Scientist: The target is a DUF995 domain-containing protein from a Betaproteobacteria bacterium.

Target sequence: MLAALVVFVTPAQGELSWRSVRGADLPALFVDHELADGVHYAYQFRSDGTFTGFNMGKAIRGTWRIAGDEFCWTQPRRAAAEECFDVERSGSSIRLLRDGYEAFSAALTPVKRPSREGSPQ

Starting minibinder sequence: PAPGESLVDRLLFGEEPDFYRFLIRETRGMTARQVIELLLRRLEEIERAHPEDGEEVARLAAFLRRVAEQLPPDAPPADLYRALAAYDEAQQ

Folding the sequences together gives this model.
Amino acid sequence: MLAALVVFVTPAQGELSWRSVRGADLPALFVDHELADGVHYAYQFRSDGTFTGFNMGKAIRGTWRIAGDEFCWTQPRRAAAEECFDVERSGSSIRLLRDGYEAFSAALTPVKRPSREGSPQ
Amino acid sequence: PAPGESLVDRLLFGEEPDFYRFLIRETRGMTARQVIELLLRRLEEIERAHPEDGEEVARLAAFLRRVAEQLPPDAPPADLYRALAAYDEAQQ
């Protein structure tokens, strides 16, 4: 049923289903998660509104916040202008959209912690 | 130079957000060698805009060509970015 309709025209693009993430769902999506594209950058977001990581081998620090239905961040290295995006998700894949245009595409996965309190798991 | 103003920073991040996003998008799936060719063209643009940087540009271009010769043909761009970060630190 579904395979015949989707596969024959644009099979790769038609198989991903992007869903908007809005409002109160946005903080939980980012806090204690890493946004990484596997090549250029990896950022870890913290509940205090900061993020840290690397972009193209260089250490990066910045701030982030949720403004209504948008994810916003500021990276000091780039003249510090805040940029805001609509967020779409498909599994662990994330798109950050600005004016309907995909500005970033990456995976968002939980941050692995180096240690835990002394309780066996 | 001030943070974010080294030639390597200008090469990779530009002065505008759109160049950085362009670079990330256009280099997906490329090898380090393919990215180096793109970056060498970018260095020519920087030199045209800032002729006073010509000596610095020539040094970085020579470094990028050496990296291309030394890396395996299928090396990922992450290897290039690590080399560039080390280059940039050595210029401090």

Colleague: All structures and binding effects here are computational predictions, not experimental measurements.

Scientist: What does F13D/P17E do to the binder?

Colleague: Predicted affinity is about the same. Phe13 rests against target Asn55 and Arg77, whereas Asp13 forms a salt bridge with target Arg78. Pro17's backbone hydrogen bond to that arginine goes, and Glu17 sits near the like-charged target Glu83. Gains and losses may cancel. The starting design stays as the template.

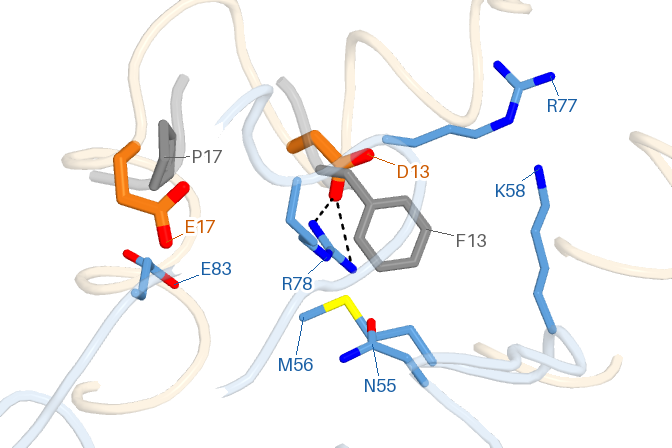
F13D/P17E near target Asn55, Arg77, Arg78 and Glu83, with old side chains gray, new ones orange and target residues blue. Throughout, dashed lines are the polar contacts of just the one model drawn; some don't hold up in repeat predictions, and the text doesn't count them.

Scientist: How about E15D/R28V/E37A?

Colleague: The predicted effect is positive, and this becomes the template. In helix 2, Arg28 hydrogen-bonds to the backbone of target Ser105; Val28 instead lies against target Val39, a natural nonpolar pairing. Binder Leu23 also gains a backbone hydrogen bond to target His40. Positions 15 and 37 make no lasting contact, so Val28 is the likeliest contributor, though it isn't tested alone.

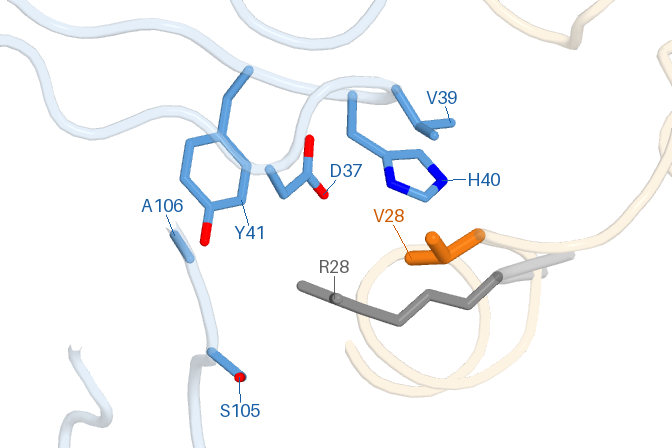
R28V with target Val39, His40 and Ser105.

Scientist: And P77F/A78L, in helix 5?

Colleague: Predicted affinity decreases sharply. Phe77 meets target Val39 as proline does, and Leu78, like alanine, only grazes it. Meanwhile, binder Tyr20 loses its contacts with target Asn55 and Met56, and Leu23 its hydrogen bond. The extra bulk may disturb how the helices sit.

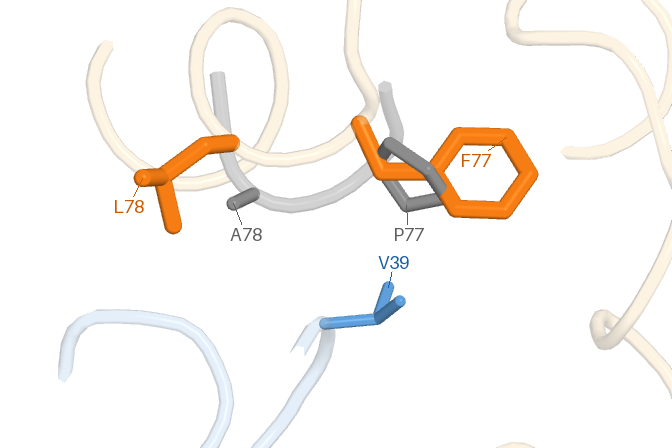
P77F/A78L beside target Val39.

Scientist: What happens with H50R/R59A?

Colleague: Predicted affinity increases, and both swaps join the template. Neither the loop position 50 nor position 59 in helix 4 holds a target contact before or after, so contacts don't explain the gain.

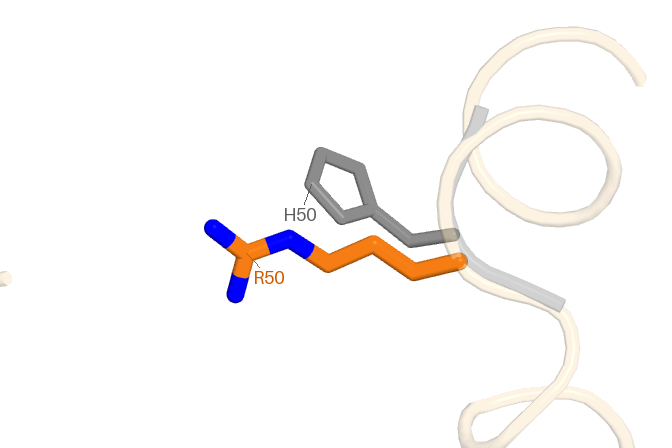
H50R, with no target residue near enough to draw.

Scientist: What about Y20Q/R25T/A78W?

Colleague: The predicted effect is strongly negative, with no reliable binding pose. In the template, Tyr20 hydrogen-bonds to target Asn55 and leans on target Met56 and Arg78, while Arg25 and Ala78 only skim the target. Losing the ring or crowding in tryptophan could each be responsible.

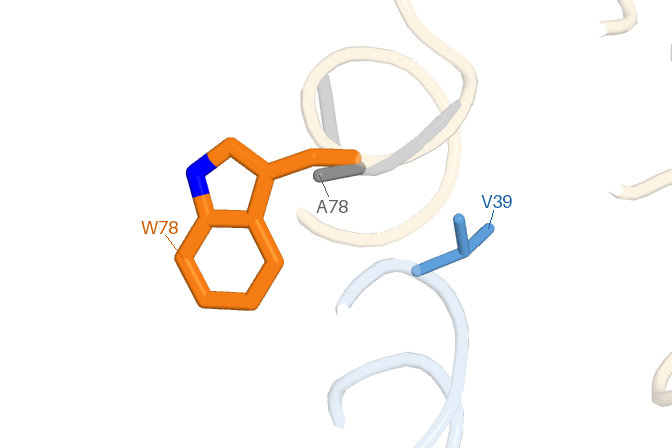
A78W beside target Val39.

Scientist: How does I24T/Y81K fare?

Colleague: Predicted affinity decreases greatly, and the binder has no dependable placement. Ile24 nestles against target His40, Tyr41 and Phe104, and Tyr81 covers target His40 and Met56. Small, polar threonine and charged lysine probably suit this largely nonpolar patch poorly.

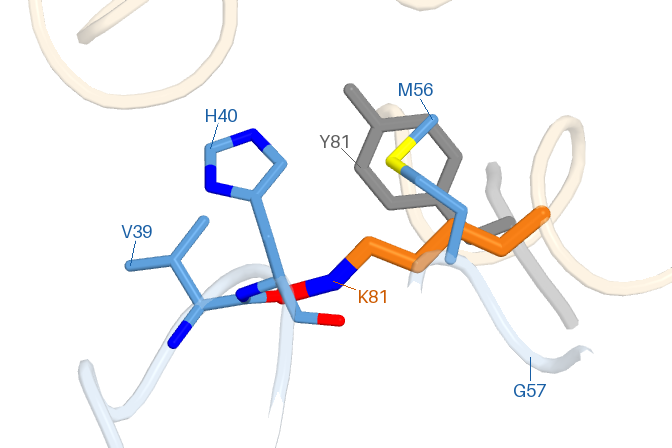
Y81K with target Val39, His40, Met56 and Gly57.

Scientist: And D18S/P77I?

Colleague: Here the predicted effect is negative. Ser18 gives up Asp18's salt bridge with target Arg78, while Ile77 keeps proline's contact with target Val39. The binder shifts, gaining a backbone hydrogen bond from Ala78 to that valine but losing Asp9's salt bridge with target Arg77. Either swap could carry the cost.

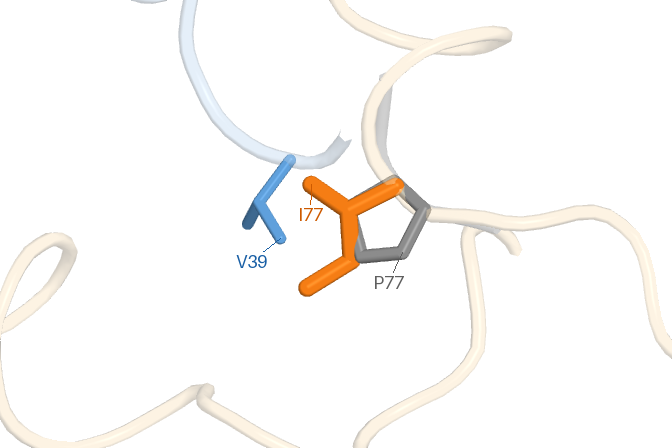
P77I beside target Val39.

Scientist: What comes of R25I/Y81L/D88M?

Colleague: A large decrease in predicted affinity, with no trustworthy pose. Leucine is hydrophobic but lacks the flat ring that Tyr81 lays on target His40 and Met56. Methionine can't reproduce Asp88's salt bridge with target Lys58. Both losses seem more important than Arg25's faint touch on target Glu102.

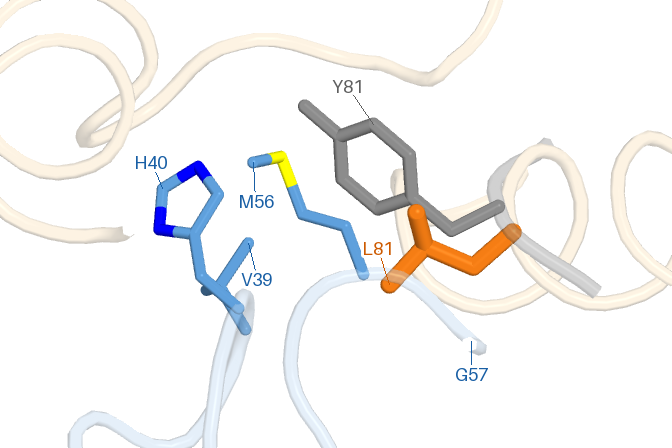
Y81L with target Val39, His40, Met56 and Gly57.

Scientist: What does I24Y/R41V give?

Colleague: Predicted affinity increases, making this the template. Ile24's contacts with target His40, Tyr41 and Phe104 give way to Tyr24 lying against His40 and Met56, with a backbone hydrogen bond to His40. The binder shifts: Thr27 settles onto target Val39 and His40, while helix 1 loses several contacts. Position 41 has no stable contact either way, so I suspect the broad aromatic ring is what helps.

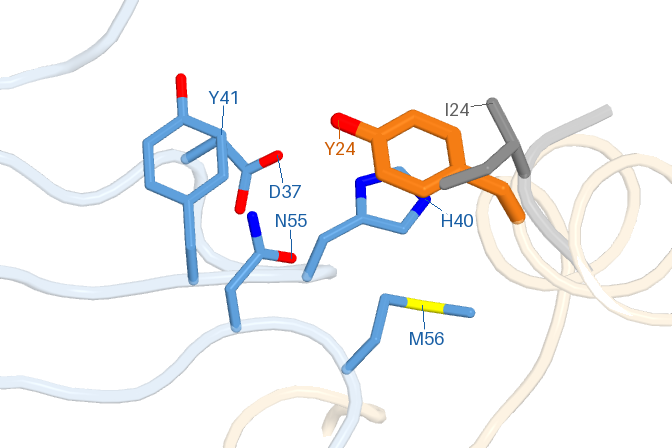
I24Y with target His40, Tyr41 and Met56.

Scientist: How about D9E/L23N?

Colleague: The predicted effect is heavily negative. Glu9 preserves Asp9's salt bridge with target Lys58, but Asn23 loses Leu23's hold on target Met56. Binder Tyr20 also leaves that methionine, and Thr27 leaves target Val39 and His40. A polar amide is probably a poor substitute in this greasy cluster.

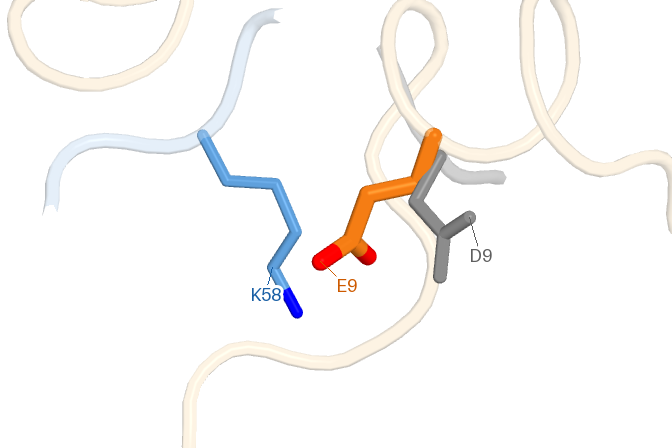
D9E beside target Lys58.

Scientist: And P1D/Y24E?

Colleague: Predicted affinity decreases steeply, and no convincing pose emerges. Pro1 has no regular target contact, which points toward position 24. Glutamate would replace the ring against target His40 and Met56 with a charge that is costly to bury.

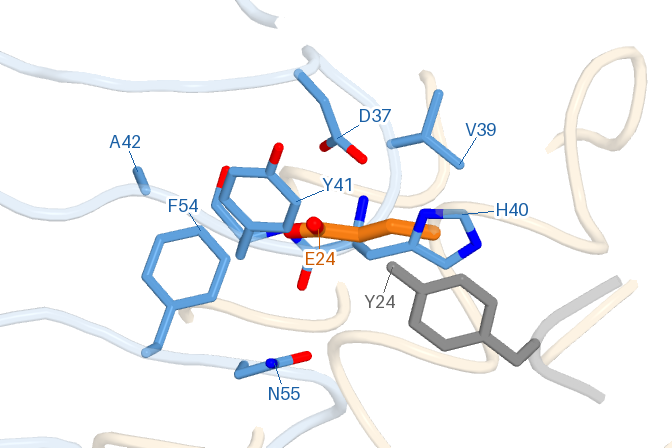
Y24E with target Asp37, His40 and Tyr41.

Scientist: What happens with Y81F/L84I?

Colleague: Predicted affinity is essentially unchanged, so the template stays. Phe81 keeps tyrosine's contacts with target His40, Phe54, Met56 and Gly57, dropping only Val39. Ile84 touches target Gly57 just as leucine does. The ring at 81 appears to matter more than its hydroxyl.

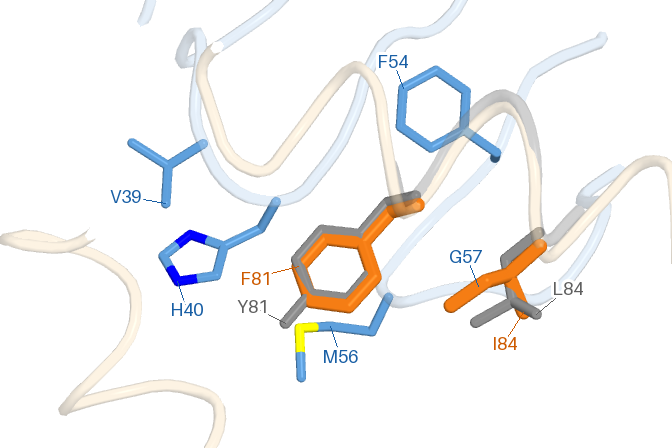
Y81F/L84I with target His40, Phe54, Met56 and Gly57.

Scientist: What about F13L/A78E?

Colleague: The predicted effect is strongly negative, leaving the pose unresolved. Phe13 only brushes target Met56 in this template. Ala78, however, now tucks against target Gly38, Val39 and Phe54, with a hydrogen bond between its backbone and Val39's. Glutamate is plausibly too large and too charged for that space.

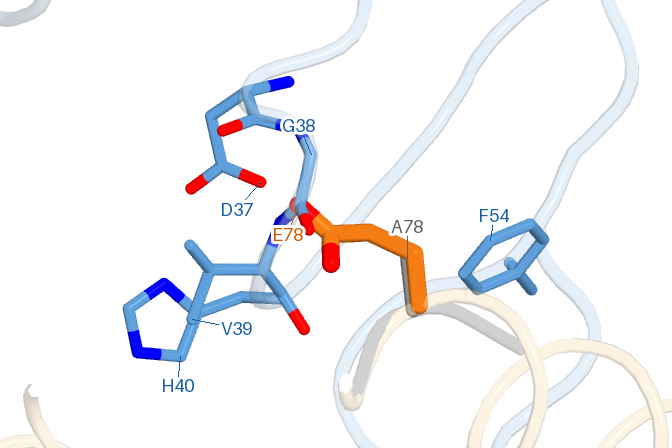
A78E with target Gly38, Val39 and Phe54.

Scientist: How does S6G/L23M do?

Colleague: Predicted affinity decreases a great deal. Gly6 loses serine's slight touch on target Lys58, and Met23 still meets target Met56, as leucine does. Yet the binder moves: helix 1 gains some contacts, but Tyr20 leaves target Met56 and Tyr24 loses its hydrogen bond to target His40. Leucine's branched shape may matter, or glycine may loosen the loop.

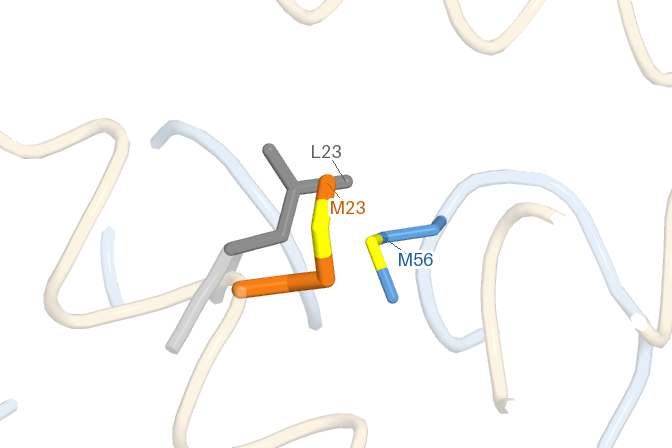
L23M beside target Met56.

Scientist: And P1Y/Y81T?

Colleague: There is a large negative predicted effect, and the binder finds no reliable position. Pro1 holds no target contact, whereas Tyr81 spans target Val39, His40, Phe54, Met56 and Gly57. Threonine is probably too short to cover them.

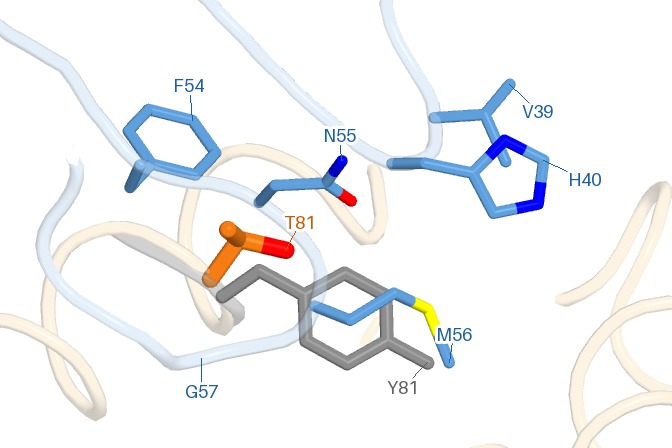
Y81T with target Val39, His40, Phe54, Met56 and Gly57.

Scientist: What does Y24E/A85Q do?

Colleague: Predicted affinity decreases sharply, without a credible pose. Glu24 again removes the ring from target His40 and Met56. Ala85 fits closely against target Phe54, Gly57, Lys58 and Ala59, its backbone hydrogen-bonded to Gly57's. Glutamine may crowd that spot, but the accompanying Y24E obscures its effect.

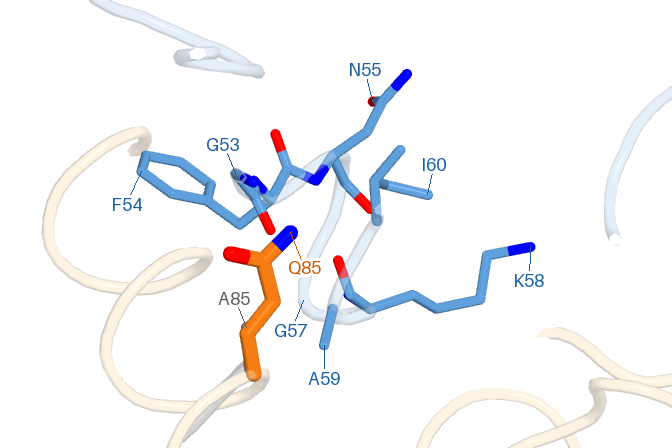
A85Q with target Phe54, Gly57, Lys58 and Ala59.

Scientist: Which design is best overall?

Colleague: The template carrying E15D/I24Y/R28V/E37A/R41V/H50R/R59A. Its predicted affinity is far above the starting design's, and its interface is modelled with confidence.

Final sequence: PAPGESLVDRLLFGDEPDFYRFLYRETVGMTARQVIALLLVRLEEIERARPEDGEEVAALAAFLRRVAEQLPPDAPPADLYRALAAYDEAQQ

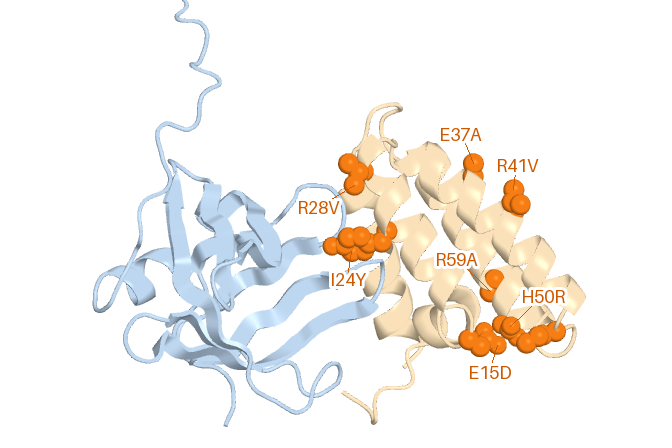
The final complex, with the target pale blue, the binder pale orange and side chains that differ from the start as orange spheres.

Scientist: So what does this target want from a binder?

Colleague: The predictions favor covering target Val39, His40, Phe54, Met56 and Gly57 with helices 2 and 5. That means aromatic rings at binder positions 24 and 81, with tyrosine or phenylalanine serving at 81, supported by Tyr20, Leu23, Thr27 and Pro77. Small alanines at 78 and 85 seem to let the two backbones approach and hydrogen-bond. At the edges, binder Asp9 and Glu89 pair with target Lys58 and Arg61.

The predictions argue against charged or small polar side chains at 24 and 81, replacing Leu23, and adding bulk at 77 or 78. Since the swaps come in groups, each single-position preference remains an inference.